# Nanobody substitutions against a GCN5-related N-acetyltransferase

The target is a GCN5-related N-acetyltransferase from Burkholderiaceae.

Target sequence: MNDWLRNIANQHQKKNLSRTYVATAPDNPRAIMGYYALAATSVETDGMPGAKLPRNVSAVLLARLAVDVKYQGQGLGEDLLMHALDTVLTTAEAVGVQCVVVDAIDQHAAAFYLRYGFEPFTATPLRLFLPVATIRQA

Starting nanobody, numbered sequentially along the chain: QLQLVESGGGLVQAGGSMRLSCAASRNTDFSRVGWHRQAPGKQRELVAKIRGTNTYYADSVKGRFTISRDNTKNTVYLQMNSLKVEDTAVYYCAAFNFSTLILYWGQGTQVTVSS

Co-folded model of the target and the binder:
């Protein structure tokens, strides 16, 4: 968790490459319990089952979602994901965003996203997407 | 300011029941509320949580504990049935605020199950 947050997130924010959102406790705002990062991206729709879309669409990449090992097993990962999806809905009010995409690091991470309605791309099962229309129905 | 206050803990015999309450000091938008517990010498663990109508229970309490929410009282309950000695712990409620990304904790209430 620490390397990306410590070394990359601030640089990305200064250059408008991504935005990082941090969860903390009320008694220690410097103790980061978990975080996620969002970035604008474009995705090819060839791997999206069932959708009739242009070849490329605008999307939001969930570039990072991480929970400190001290706070794992407490439901914070779901809390951060739900907040990230709400943030994407807000963004979609202002600009065209078709879906949220994520690259899961392994099958365990992919299973987490599958529980929340993400679907794998056809040829890249660790890359998953969630249409904005589906977020609005939840 | 915003406070979570647990109540309902105490001493109970094994096989008994107890209900814990978690009240927020003011009405606010929490995405989820959960109950956690910490036994002596162990790490704090999630026991149950509720988000909207969706609930989660740890395997060790499934079928014995029930979480519920009363929005008119801004209160979340943990009904604990068929209590076991291993359920002995300090029980904390926790709530996640979507507006601030702050996870709030109560001060905890002791539950002691005697055999």
């Amino acid at each position: 968790m620490n390397d990306w947050l410590r070394n990359i997130a601030n640089q990305h924010q200064k250059k408008n490459l991504s935005r990082t959102y941090v969860a903390t406790a009320p008694d220690n705002p410097r103790a980061i319990m978990g975080y996620y990062a969002l970035a604008a991206t474009s995705v090819e729709t060839d791997g999206m089952p069932g959708a009739k879309l242009p070849r490329n669409v605008s999307a939001v990449l969930l570039a990072r979602l991480a929970v400190d090992v001290k706070y794992q097993g407490q439901g914070l990962g779901e809390d951060l994901l739900m907040h990230a999806l709400d943030t994407v809905l807000t963004t979609a009010e202002a600009v065209g965003v078709q879906c949220v995409v994520v690259d899961a690091i392994d099958q365990h991470a992919a299973a987490f996203y599958l529980r929340y309605g993400f679907e794998p791309f056809t040829a890249t099962p660790l890359r998953l997407f969630l249409p904005v229309a589906t977020i609005r129905q939840a | 300011q915003l406070q979570l206050v647990e109540s309902g803990g105490g001493l109970v015999q094994a096989g008994g029941s107890m209900r814990l309450s978690c009240a927020a000091s003011r009405n606010t938008d929490f995405s989820r509320v959960g109950w956690h517990r910490q036994a002596p010498g162990k790490q704090r663990e999630l026991v149950a949580k509720i988000r909207g109508t969706n609930t989660y229970y740890a395997d060790s309490v499934k079928g014995r504990f029930t979480i519920s929410r009363d929005n008119t009282k801004n209160t979340v309950y943990l009904q604990m049935n068929s209590l076991k000695v291993e359920d002995t712990a300090v029980y904390y409620c926790a709530a996640f605020n979507f507006s601030t990304l702050i996870l709030y904790w109560g001060q905890g209430t002791q539950v002691t199950v005697s055999s």

Every structure and every effect on binding described here is a computational prediction, not a measurement.

## The CDR3 edge and CDR2

Is I102L in the binder a neutral change as far as binding goes? No, it is predicted to be detrimental. In CDR3, I102 rests against target A25 and P26, whereas the leucine variant cannot be placed on the target with confidence. The two side chains are equal in size, so the difference probably lies in their branching. The starting design remains the parent sequence, the best so far, on which the next variant is built.

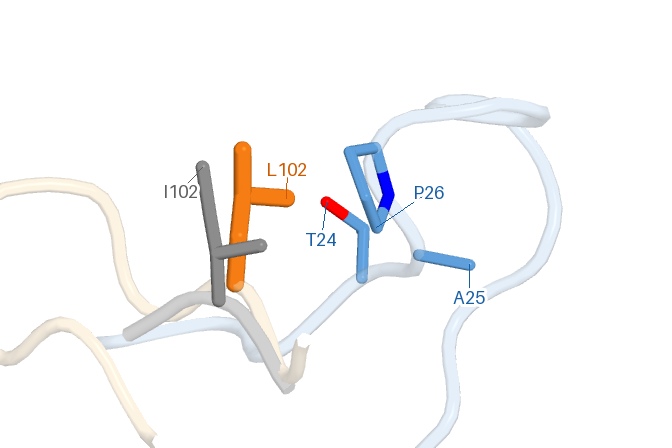
I102L beside target T24, A25 and P26, with the old side chain in gray, the new one in orange and target residues in blue. Dashes in these pictures mark polar contacts in a single prediction; a bond that most other predictions lack is treated as absent in the text.

Suppose we need a binder at least as good as the parent sequence. Does L101N clear that bar? No, it is predicted to fall short. Binder L101 lies against target Y21, V22 and H83 and forms a backbone hydrogen bond with target T24. With asparagine, no reliable pose emerges. A polar amide is probably a poor replacement for leucine against this patch.

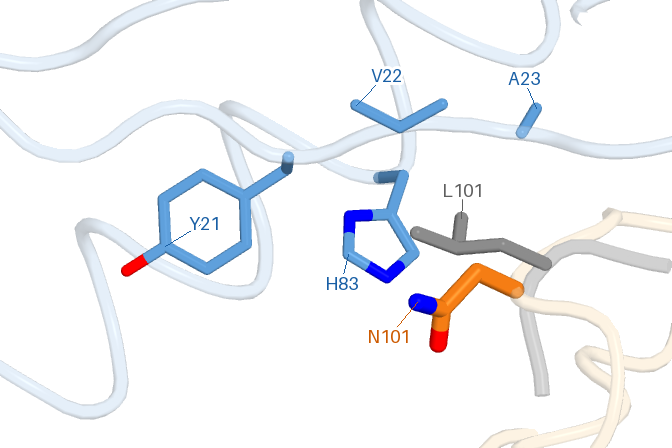
L101N with target Y21, V22, A23 and H83.

What does Y56W do to affinity for the target? It raises the predicted affinity. Neither tyrosine nor tryptophan at this CDR2 position makes a lasting contact with the target, so the contacts do not explain the gain. Y56W is carried forward into the parent sequence.

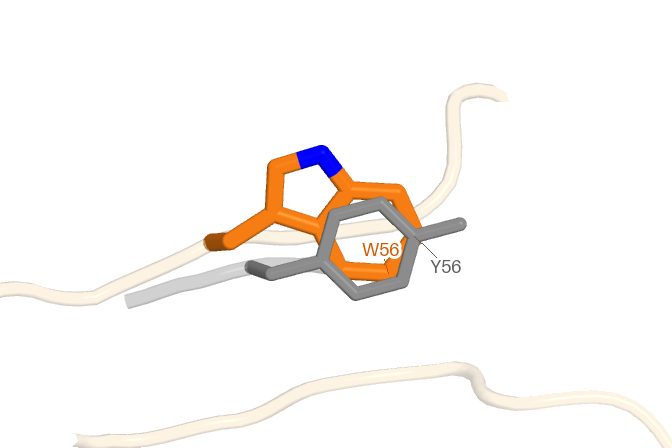
Y56W, with no target residue near enough to be drawn.

## The middle of CDR3 and the arginines of CDR1 and CDR2

Is S99N neutral for binding? Yes, the prediction is about the same. Although this CDR3 position follows binder F98, which touches the target, neither serine nor asparagine engages the target steadily. The parent sequence keeps S99.

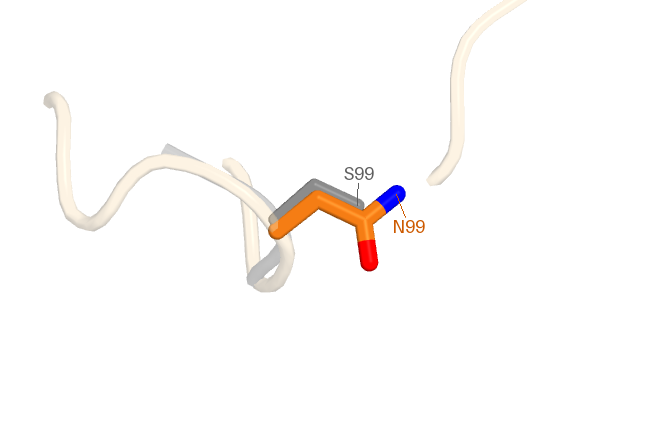
S99N, with no target residue within drawing range.

Does the R32F variant at least match the parent sequence? No, its predicted binding falls far short. In CDR1, R32 forms a salt bridge with target D79 and a hydrogen bond to the backbone of target Q74. A phenyl ring can provide neither, which plausibly accounts for the loss, though the variant has no dependable pose to inspect.

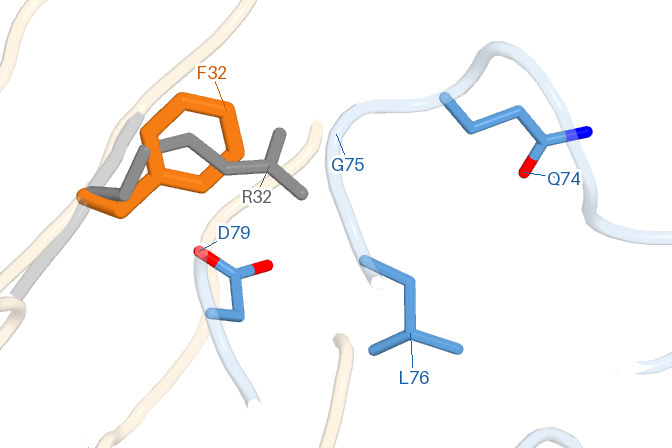
R32F laid onto the parent's pose, with target Q74, G75, L76 and D79.

How does N97D affect affinity? It raises the predicted affinity greatly. This CDR3 residue has no persistent target contact as either asparagine or aspartate, and nearby binder F98 stops resting on target D86. Those contacts do not explain the improvement. The new charge might influence the shape of the loop, but that is conjecture. N97D joins Y56W in the parent sequence.

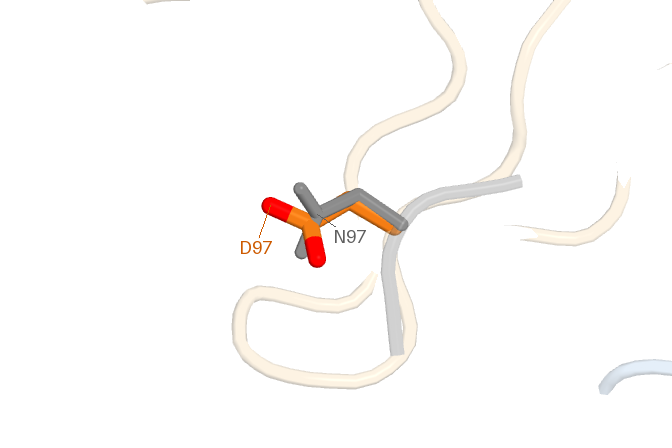
N97D, with no target residue close enough to appear.

With D97 now in place, is S99N a neutral change? Yes, it is again predicted to be neutral. Position 99 still makes no steady contact with either side chain. Binder W105 gains a contact with target Q74, but this brings no clear advantage, and S99 stays.

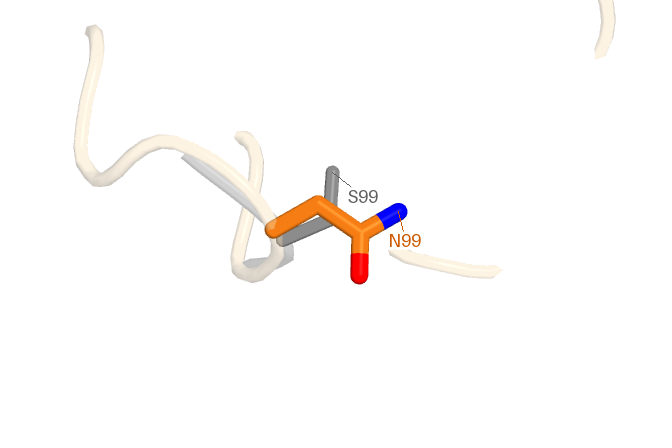
S99N in the D97 background, with no target residue near enough to show.

If the parent sequence sets the bar, does R51K clear it? No, it is computed to fall short. In this background, R51 of CDR2 forms a salt bridge with target D86, while lysine finds no regular partner on the target. Keeping the positive charge therefore does not keep the contact, perhaps because lysine has a shorter reach. This variant alone cannot show whether the missing bridge causes the drop.

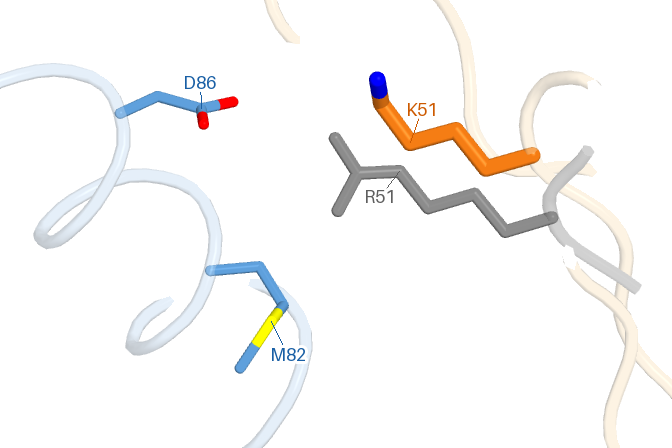
R51K with target M82 and D86.

What does R32Y do to affinity? It lowers the predicted affinity sharply. Tyrosine leans on target M82, giving up arginine's bonds to target D79 and the Q74 backbone. Binder K49 also switches its salt bridge from target E78 to D79. As with phenylalanine, an aromatic ring seems unable to replace arginine's charged, hydrogen-bonding tip, even when it carries a hydroxyl.

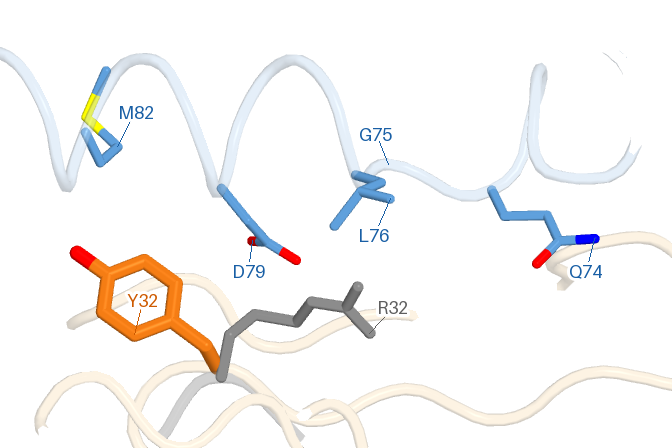
R32Y with target Q74, G75, L76, D79 and M82.

## CDR3 along target T24 to P26, and the CDR1 flank

Is I102Q neutral as far as binding goes? Yes, it is modelled as roughly neutral. Binder I102 now touches only target P26, and glutamine touches both T24 and P26. The position evidently need not be hydrophobic, at least in this background. Leucine was tried in the starting sequence, so the two results are not directly comparable, but the tolerance of glutamine argues against a strict need for isoleucine's branching. I102 is retained.

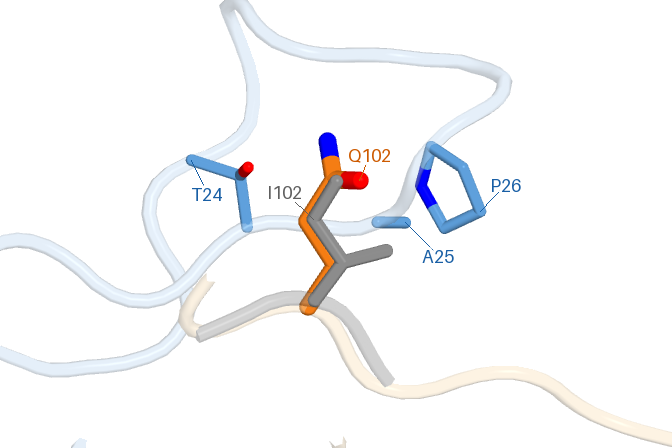
I102Q with target T24, A25 and P26.

Is the F30N variant at least as good as the parent sequence? Yes, and it is predicted to surpass it. Neither residue at this CDR1 position holds a contact with the target, so any effect is presumably indirect and the contacts leave it unexplained. F30N is carried forward, making the parent sequence F30N/Y56W/N97D.

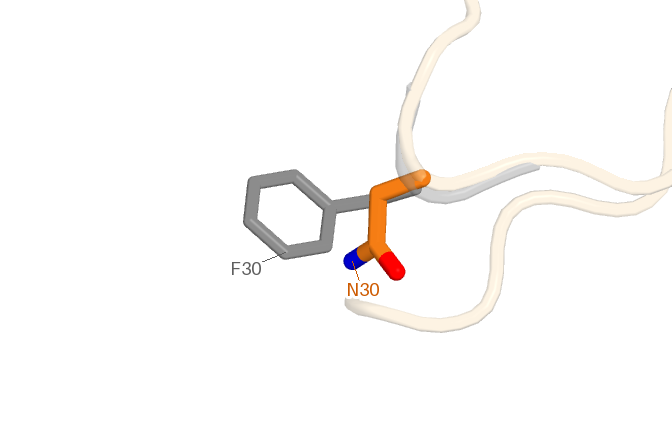
F30N, with no target residue close enough to be drawn.

What happens to affinity with L103I? It is predicted to fall. Both residues touch target M33 and make a backbone hydrogen bond with target T24. The visible change is in the binder's framework, where H36 and the backbone of R44 lose their hydrogen bonds to target Q74. Isoleucine branches closer to the main chain, which may shift how the nanobody sits.

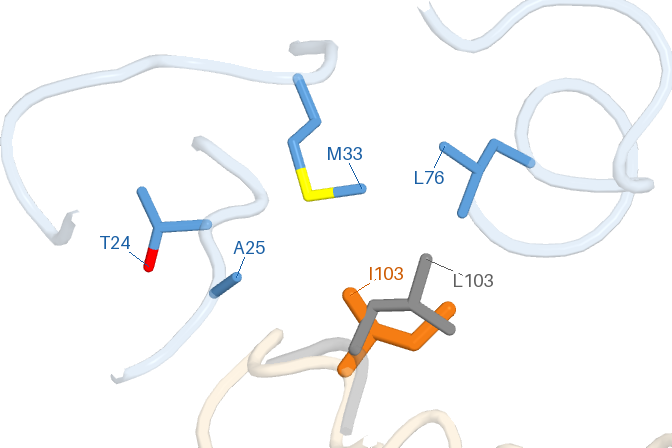
L103I with target T24, A25, M33 and L76.

## Facing the target's helix and neighboring strands

Is R51F a neutral substitution? Yes, predicted binding is about the same, and the parent sequence keeps R51. Phenylalanine gives up the salt bridge to target D86 and makes no steady contact in its place. The bridge thus appears dispensable, and its loss alone is unlikely to explain R51K. The contacts do not reveal why lysine and phenylalanine fare differently.

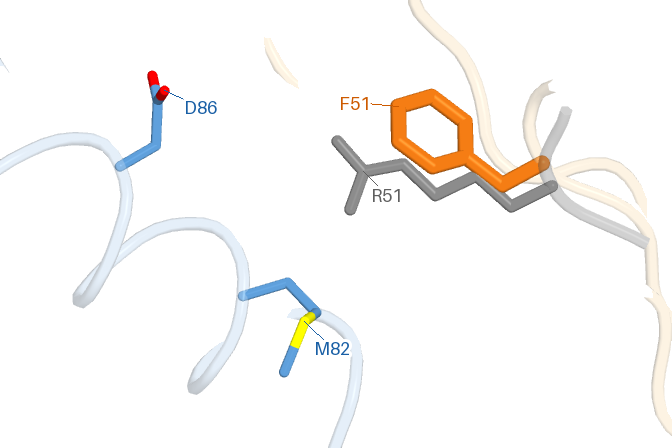
R51F with target M82 and D86.

Does R32E meet the standard of the parent sequence? No, it is predicted to miss by a wide margin. Glutamate loses both of arginine's polar interactions, touches target M82 and places a negative charge near target D79, where repulsion is likely. Binder K49 gains bonds to target D79 and the G75 backbone, binder F98 trades target D79 for D86, and the framework hydrogen bonds to target Q74 disappear. The new contacts apparently cannot make up for the missing arginine.

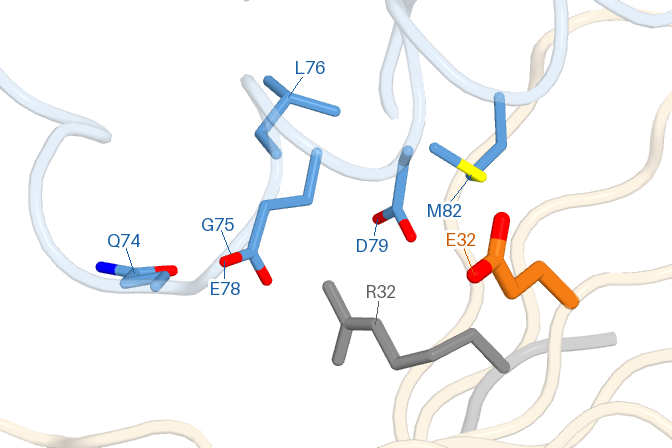
R32E with target Q74, G75, L76, E78, D79 and M82.

What does L101F do to affinity for the target? It lowers the predicted affinity greatly. Leucine's fit against target Y21, V22 and H83 gives way to a complex too uncertain to interpret. Phenylalanine is hydrophobic but bulkier, while the earlier asparagine is close to leucine in shape but polar. Together they suggest that this site selects for both size and nonpolar character.

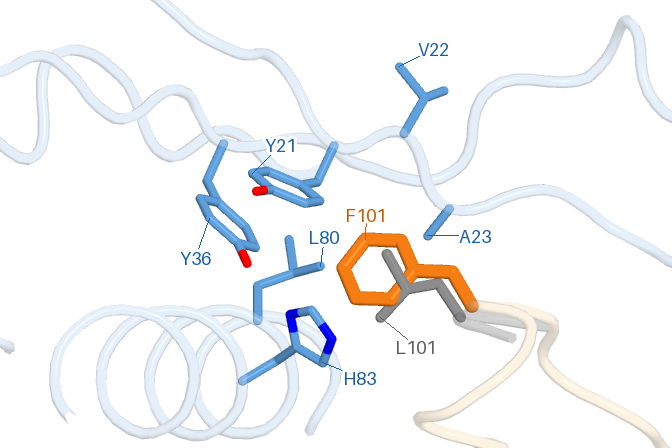
L101F with target Y21, V22, A23, Y36, L80 and H83.

Is K49W neutral for binding? No, it is predicted to be strongly detrimental. In CDR2, K49 forms a salt bridge with target E78, whereas tryptophan settles against target M82. Binder R32 gains packing against target D79, but R32, H36 and R44 all lose their hydrogen bonds to target Q74. Replacing the charge with a large ring seems to disturb the neighboring polar contacts too.

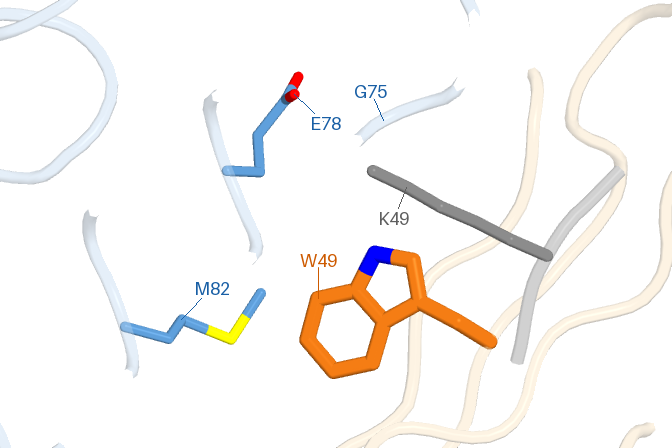
K49W with target G75, E78 and M82.

Does the L103F variant hold up against the parent sequence? Yes, it roughly matches it in predicted binding, and L103 stays. Phenylalanine preserves the contact with target M33 and the backbone bond to target T24. Like leucine, and unlike isoleucine, it is unbranched at the beta carbon, which supports the idea that shape near the backbone matters more here than bulk.

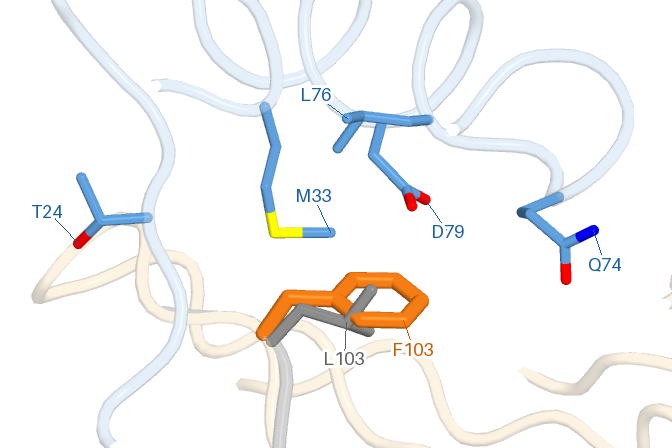
L103F with target T24, M33, Q74, L76 and D79.

How does K49H change affinity? It lowers the computed affinity steeply. Histidine, like tryptophan, lies against target M82 instead of pairing with target E78. Binder R32 again gains packing on target D79, while binder H36 and R44 lose their hydrogen bonds to target Q74. Because this smaller, mostly uncharged ring also fares poorly, the loss of lysine's charge and reach is a likelier shared cause than bulk alone.

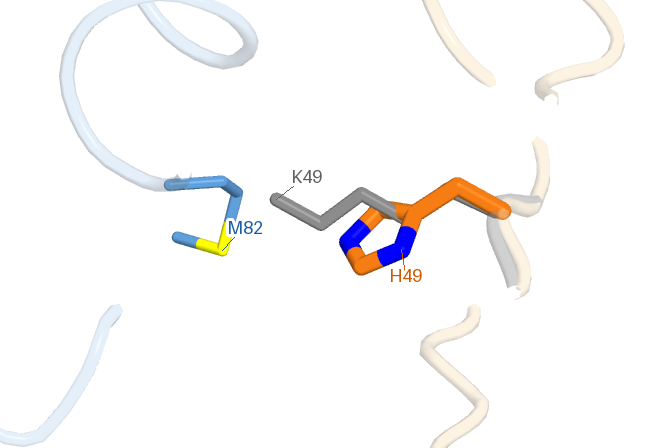
K49H with target M82, the parent binder laid onto the variant's pose.

## The whole interface

The best design overall is F30N/Y56W/N97D, with a confidently modelled interface and far better predicted binding than the start.

Its sequence is: QLQLVESGGGLVQAGGSMRLSCAASRNTDNSRVGWHRQAPGKQRELVAKIRGTNTWYADSVKGRFTISRDNTKNTVYLQMNSLKVEDTAVYYCAAFDFSTLILYWGQGTQVTVSS

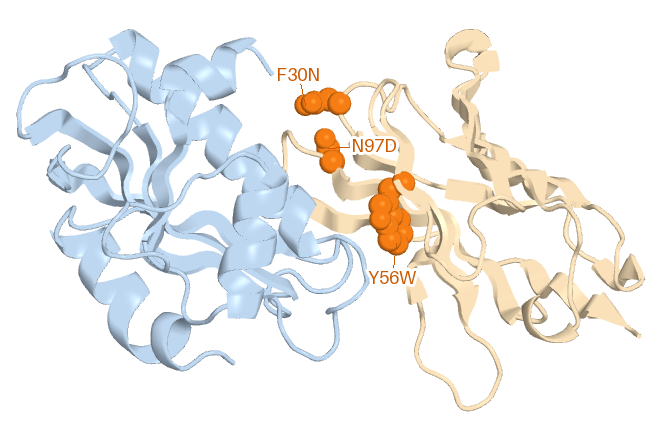
The whole final complex, with the target in pale blue, the binder in pale orange and the side chains of F30N/Y56W/N97D as orange spheres.

The predictions favor long, positively charged side chains facing the acidic part of the target's helix: binder R32 for target D79 and the Q74 backbone, and binder K49 for target E78. Aromatic rings at either position, or an acid at 32, are very costly. The hydrogen bonds from binder H36 and R44 to target Q74 also look worth preserving, since their loss accompanies several poorer variants.

In CDR3, the predictions favor leucine at 101 against target Y21, V22 and H83, and leucine or phenylalanine at 103 against target M33, with both backbones bonded to target T24. They disfavor asparagine or phenylalanine at 101, isoleucine at 103 and, in the starting background, leucine at 102. Binder F96, F98 and Y104 add aromatic packing, though no variant tests them.

There is more freedom elsewhere in the binder: 99 accepts asparagine, 102 accepts glutamine, and 51 accepts phenylalanine, although lysine there does worse. Overall, the predictions favor keeping the charged and hydrophobic contacts intact and combining them with binder N30, W56 and D97, none of which steadily touches the target.